Student: What surface does the binder cover on this target, a DUF7344 domain-containing protein from Natronorubrum?

Target: MGGTRITVDTIFELCRSRHRRLVLAKLSNRSRPMTVDELTAVLVEHERTQPSHSSSANESDRVALSLHHVHLPKLAAHDLIEYDRTDGYLEPTATFDRHESKITAVIDATESTFDTPRDCQ

Starting binder, a 67-residue minibinder: SRRARAFREVARLYRESLRRGETFSPENLAFFHEIHIIVAAETGDLAEARRVRRMTPEEYAALVAAQ

Folding the sequences together gives this model.
Amino acid sequence: MGGTRITVDTIFELCRSRHRRLVLAKLSNRSRPMTVDELTAVLVEHERTQPSHSSSANESDRVALSLHHVHLPKLAAHDLIEYDRTDGYLEPTATFDRHESKITAVIDATESTFDTPRDCQ
Amino acid sequence: SRRARAFREVARLYRESLRRGETFSPENLAFFHEIHIIVAAETGDLAEARRVRRMTPEEYAALVAAQ
């Protein structure tokens, strides 16, 4: 059995952030590998579809920084991705593959219609 | 609905996790509690939505553990 075992509580923790849910969902729906630039574009586009969205000139930079400094390191710490910060590439691990159905179920139950607190990392 | 089906699957996974001796943080339990209320309201089960909304965190934890 490949990969590290993670608990359902950990999956919930990772899914409390809307941005992490979108990253995890994107990993489920695409072949590997992916880039931070692709994820930034996905997150920025998703934010633009929100009713309360207000465009900002620095939005892409802020999203990319949060990916590099908060979200991707957290996913890597739980062995769900291998993340090459230098080159801006990431790919899912065997641990992600092992837990993919559980991750998808939690994402589907939470849907992107409500936010989780930003400081819950 | 898709969310309702996903919620039932997550509830099943949570119960299996508890049987294995795993625990949920208070923050994650609160998150699951809010989803439960939303799903009950979406499916038109307003009595269930009101019942679950009235629960304290301790009561909700007990509800989930008993299932």

Tutor: It covers two largely helical stretches of the target, Thr7 to Arg16 and Lys102 to Glu111, where nonpolar side chains sit among charged ones. The binder meets them with its first two helices and the loop between. All structures and outcomes here are computed, with none measured in the lab. Each trial is compared with the template, the best design so far.

Student: What do the binder mutations Phe7→Leu and Arg20→Tyr do to the strength of the complex?

Tutor: They are predicted to weaken it. In the first helix, Leu7 grazes target Ala109 much as Phe7 does, and Tyr20 brushes target Arg5, where Arg20 has no lasting contact. Such faint contacts don't explain the loss or single out either mutation.

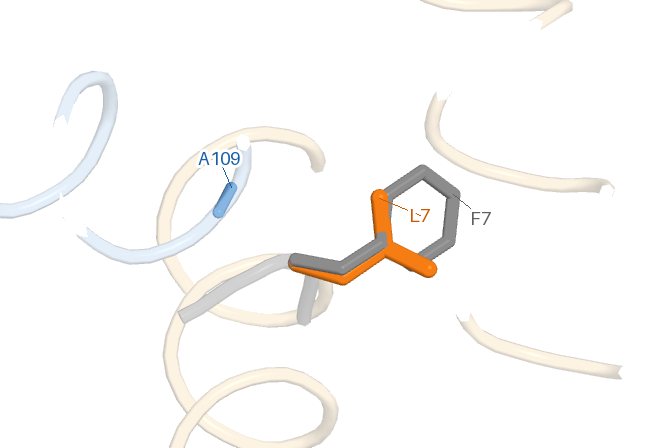
Phe7→Leu beside target Ala109, with the old side chain gray, the new one orange and target residues blue. These views use one predicted model apiece and draw its polar contacts as dashes; the text goes by what most predictions agree on, which may be fewer bonds.

Student: True or false: Arg3→Phe would outperform the template.

Tutor: False, it is predicted to underperform. Arg3, early in the first helix, rests against target Ala109 and Glu111 and forms a salt bridge with the latter. Phenylalanine only skims Ala109. The binder shifts, and its Arg2 loses a salt bridge to target Asp108. This acidic edge seems to suit a long, positive side chain better than a ring.

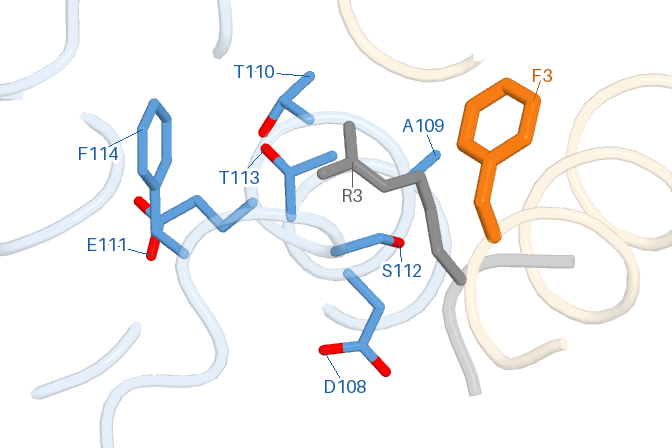
Arg3→Phe with target residues Asp108 through Phe114.

Student: Does Glu27→Trp with Asn28→Phe improve binding, or is it a liability?

Tutor: It's a large liability in the prediction. In the second helix, Asn28 hydrogen-bonds to target Asp9, including its backbone, and to Arg16. Phe28 lies against Asp9 and Phe12 but cannot make those bonds. Trp27 reaches target Phe12 and Arg16, where Glu27 only grazes Arg16. The added packing probably cannot repay the lost hydrogen bonds, though the two mutations aren't separated.

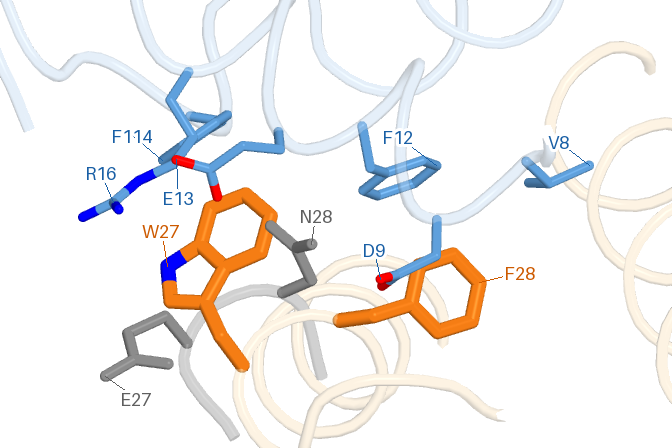
Asn28→Phe and Glu27→Trp near target Asp9, Phe12, Glu13 and Arg16.

Student: Compared with the template, does Arg53→Leu have improved binding?

Tutor: Yes, predicted binding improves, and this becomes the template. Neither residue at this third-helix position keeps contact with the target. Elsewhere, binder Arg3 now hydrogen-bonds to target Ser112, and binder Phe31 meets target Phe12. The effect appears indirect, and the contacts don't reveal its cause.

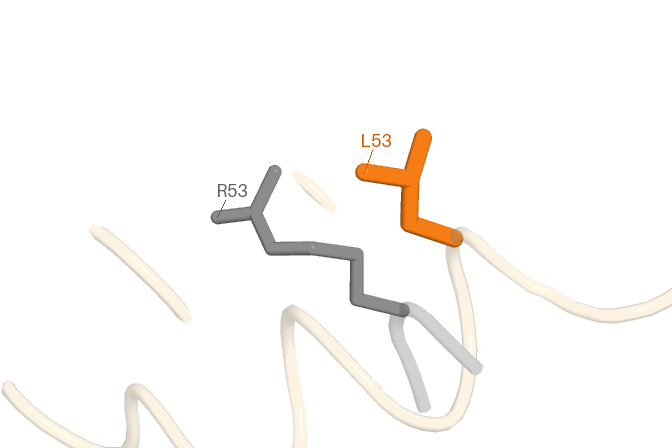
Arg53→Leu, with no target residue close enough to be drawn.

Student: I'm deciding whether to order Glu22→Ala with Phe24→Trp. Does it bind better or worse?

Tutor: Neither, it's predicted to be about the same, so the template stays. In the loop, Trp24 covers target Val8, Asp9 and Phe12 just as Phe24 does. Ala22 gives up the glutamate's contact with target Thr7 and merely grazes Asp9. Position 24 seems to have room for a larger aromatic ring.

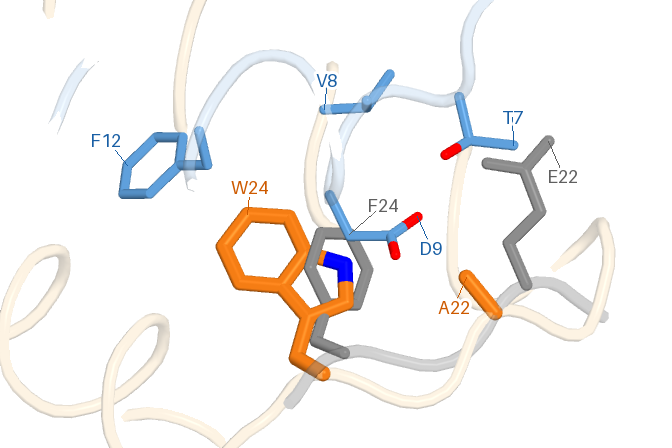
Phe24→Trp and Glu22→Ala beside target Thr7, Val8, Asp9 and Phe12.

Student: What do Ser25→Lys and Phe32→Thr do to the complex?

Tutor: They weaken it greatly in the model. Lys25 keeps the loop's backbone hydrogen bond to target Asp9 and adds a salt bridge with Glu13. Thr32, in the second helix, still touches target Phe12, but offers much less nonpolar surface than phenylalanine. That is a plausible cause, although neither mutation is tested alone.

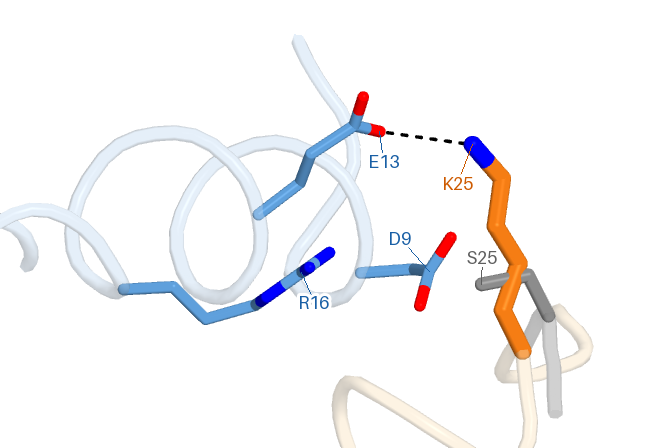
Ser25→Lys near target Asp9, Glu13 and Arg16.

Student: True or false: Phe24→Arg would beat the template.

Tutor: False, it is expected to bind less well. The ring's contacts with target Val8, Asp9 and Phe12 shrink to a glancing touch on Asp9. Despite that nearby acid, the spot apparently calls for nonpolar cover, which phenylalanine and tryptophan both provide.

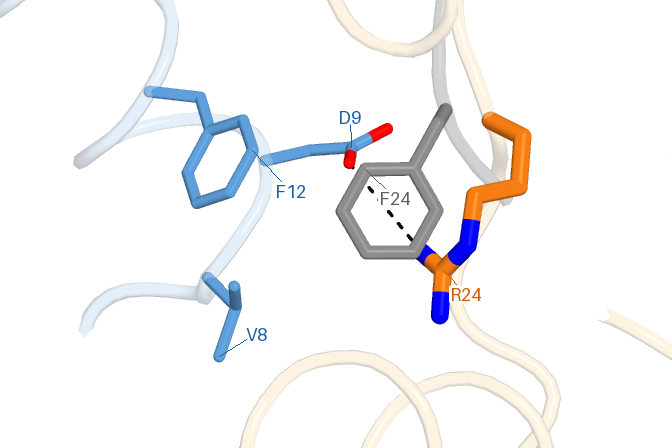
Phe24→Arg beside target Val8, Asp9 and Phe12.

Student: Is Val10→Ile with Phe31→Leu an improvement or a liability?

Tutor: A large liability, by the prediction. Ile10, in the first helix, keeps valine's contacts with target Phe12, Ala105 and Val106. Phe31, in the second, bridges both target stretches through Phe12, Cys15, Arg16, Val106 and Thr110, whereas Leu31 meets only Phe12 and Phe114. Leucine likely fills this site too poorly, though Ile10 may contribute.

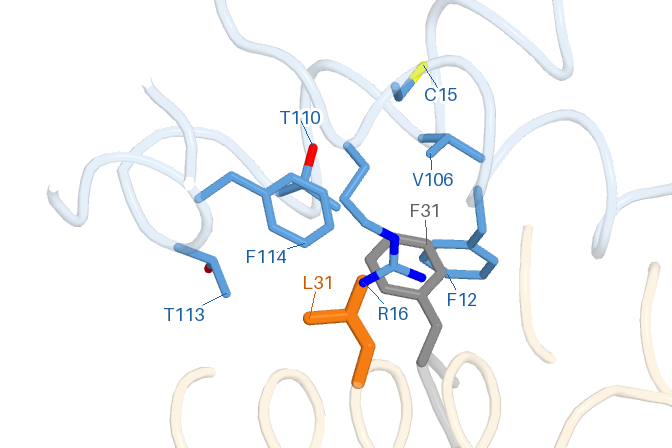
Phe31→Leu among target Phe12, Cys15, Arg16, Val106, Thr110 and Phe114.

Student: Does Phe7→Leu with Phe31→Glu show improved binding over the template?

Tutor: No, predicted binding declines sharply. Leu7 sits closer against target Ala109 than Phe7 does, but Glu31 retains only target Phe12 of the ring's partners. A charge is probably ill suited to this mostly nonpolar site. Leu7 also appears in an earlier losing pair, so it may share the blame.

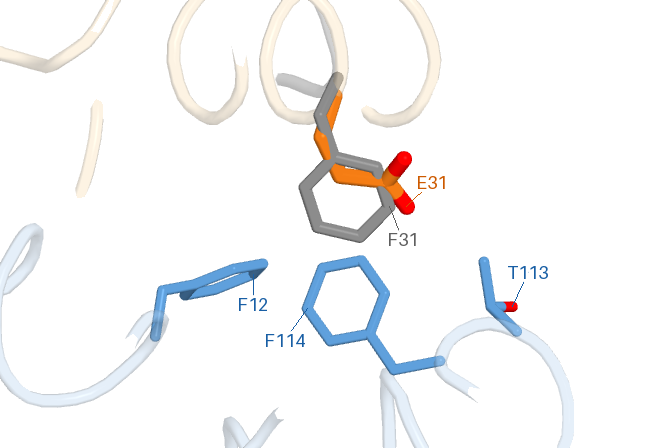
Phe31→Glu near target Phe12, Thr113 and Phe114, with the old binder laid onto the new pose.

Student: If I order Arg3→Ser with Phe24→Arg, should I expect better or worse binding?

Tutor: Worse; computed binding drops steeply. Ser3 keeps the hydrogen bond to target Ser112 but loses arginine's packing against Ala109 and Ser112. Arg24 again leaves target Val8 and Phe12. Since Phe24→Arg alone costs less, shortening residue 3 seems to add a penalty.

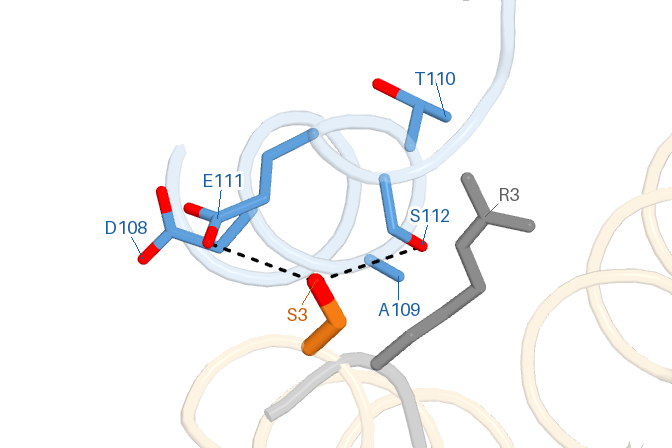
Arg3→Ser with target residues Asp108 through Ser112.

Student: What does Ala6→Leu do to the strength of the complex?

Tutor: It is predicted to weaken it greatly. Ala6, in the first helix, nestles against target Asp108 and Ala109. Leucine keeps only Asp108, and binder Glu9 loses touch with target Ala105. The helices probably approach too closely here for a bulky side chain.

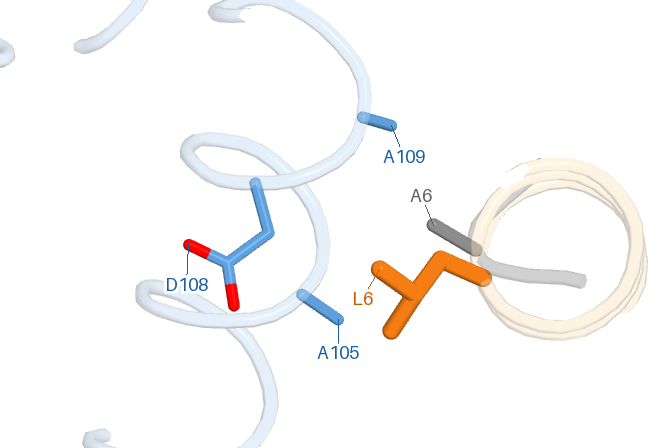
Ala6→Leu facing target Ala105, Asp108 and Ala109.

Student: True or false: Arg3→Phe with Thr23→Phe would outperform the template.

Tutor: False, it falls far behind in the prediction. Phe3 loses the hydrogen bond to target Ser112 and only skims that residue and Ala109. In the loop, Phe23 grazes target Asp9 just as threonine does. The loss fits the earlier Arg3→Phe result, though Phe23 may deepen it.

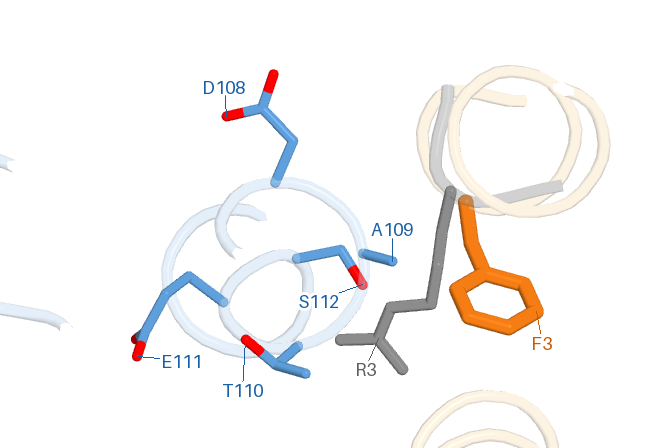
Arg3→Phe with target residues Asp108 through Ser112.

Student: Does Phe31→Pro with Glu42→Tyr help binding or hurt it?

Tutor: It is modelled to hurt badly. Pro31 keeps only target Thr110, and proline, lacking a backbone NH, may also distort the second helix. Farther along it, Tyr42 loses the glutamate's faint touch on target Ser112. Every replacement of Phe31 so far accompanies a large loss, which implicates the ring, although each comes with another mutation.

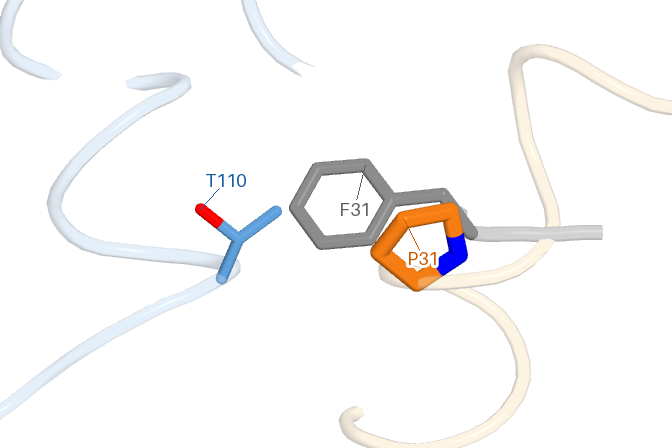
Phe31→Pro beside target Thr110, with the old binder laid onto the new pose.

Student: Against the template, is binding improved with Ser25→Asn?

Tutor: No, predicted binding is on a par, and the template stays. The hydrogen bond to target Asp9 comes from this residue's backbone, so serine, asparagine and lysine all keep it. Binder Glu27 gains a salt bridge with target Arg16, without evident benefit.

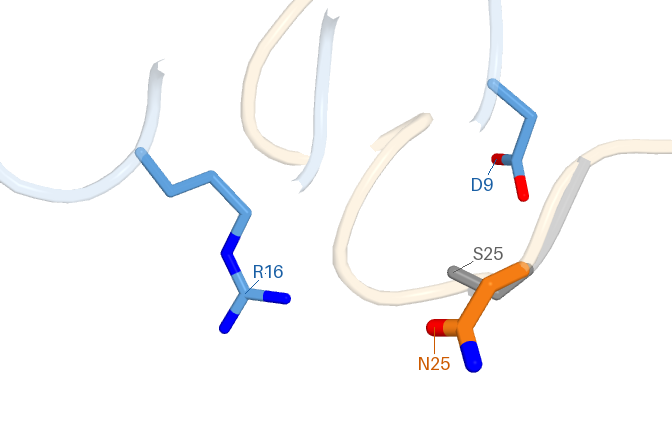
Ser25→Asn near target Asp9 and Arg16.

Student: I'm considering Ala6→Val with Tyr14→Asp. Better or worse?

Tutor: Far worse in the prediction, and the binder's placement is too uncertain to read new contacts. Valine might crowd target Asp108 and Ala109, as leucine seems to. Aspartate, a poor helix former, replaces a first-helix ring that grazes target Phe12. Either could be responsible.

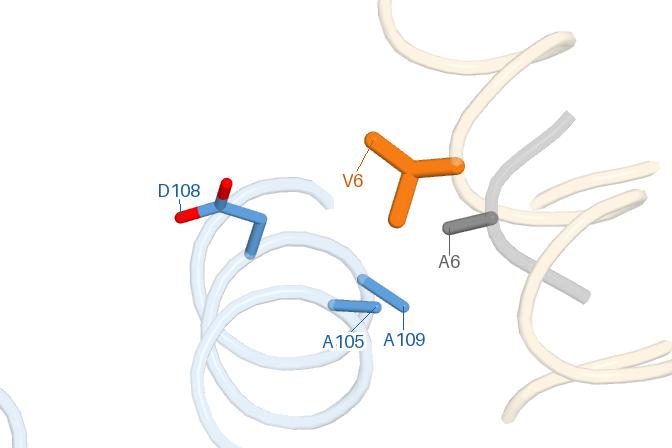
Ala6→Val with target Ala105, Asp108 and Ala109.

Student: What do Tyr14→Phe and Leu63→Arg do to the complex?

Tutor: They are predicted to strengthen it, and both enter the template. Phe14 grazes target Phe12 as tyrosine does, and position 63, in the fourth helix, has no lasting target contact either way. Binder Arg3 moves its hydrogen bond from target Ser112 to the backbone of Thr110, and binder Phe7 settles against target Ala109. The binder may sit more snugly, but neither mutation can be credited alone.

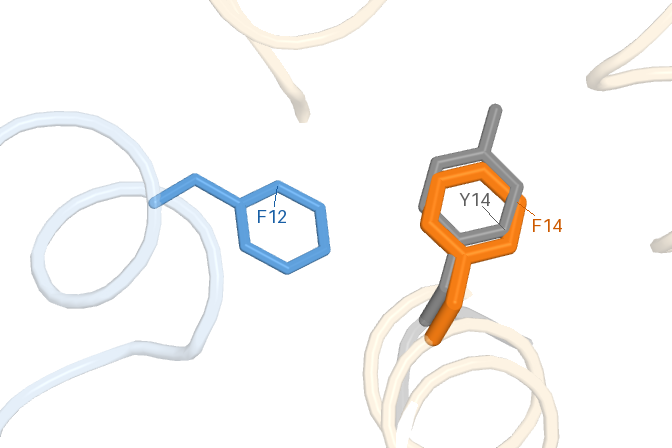
Tyr14→Phe beside target Phe12.

Student: Which design is best overall?

Tutor: The one carrying Tyr14→Phe, Arg53→Leu and Leu63→Arg. It is predicted to bind far better than the starting design, with a confidently modelled interface.

Final binder: SRRARAFREVARLFRESLRRGETFSPENLAFFHEIHIIVAAETGDLAEARRVLRMTPEEYAARVAAQ

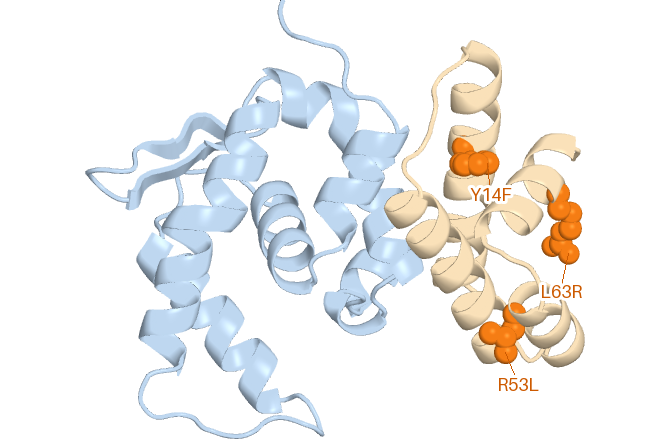
The final complex, with the target pale blue, the binder pale orange and side chains that differ from the start as orange spheres.

Student: So what does this target want from a binder?

Tutor: The predictions favor nonpolar cover around target Phe12: from the binder, Phe31 bridging both helical stretches, phenylalanine or tryptophan at 24, and probably Phe32 and Val10. Beside these, they favor Asn28 hydrogen-bonding to target Asp9 and Arg16, with serine or asparagine at 25 offering its backbone to Asp9. Near target Ala109, they favor a small Ala6 and a long Arg3 able to both pack and hydrogen-bond.

They disfavor bulk at 6, a ring or short side chain at 3, and arginine at 24. From paired mutations, and so less certainly, they also argue against replacing Asn28 with a ring or giving up the rings at 31 and 32. The predicted gains come from leaving all those contact residues in place and changing positions at the edge of the interface or away from it.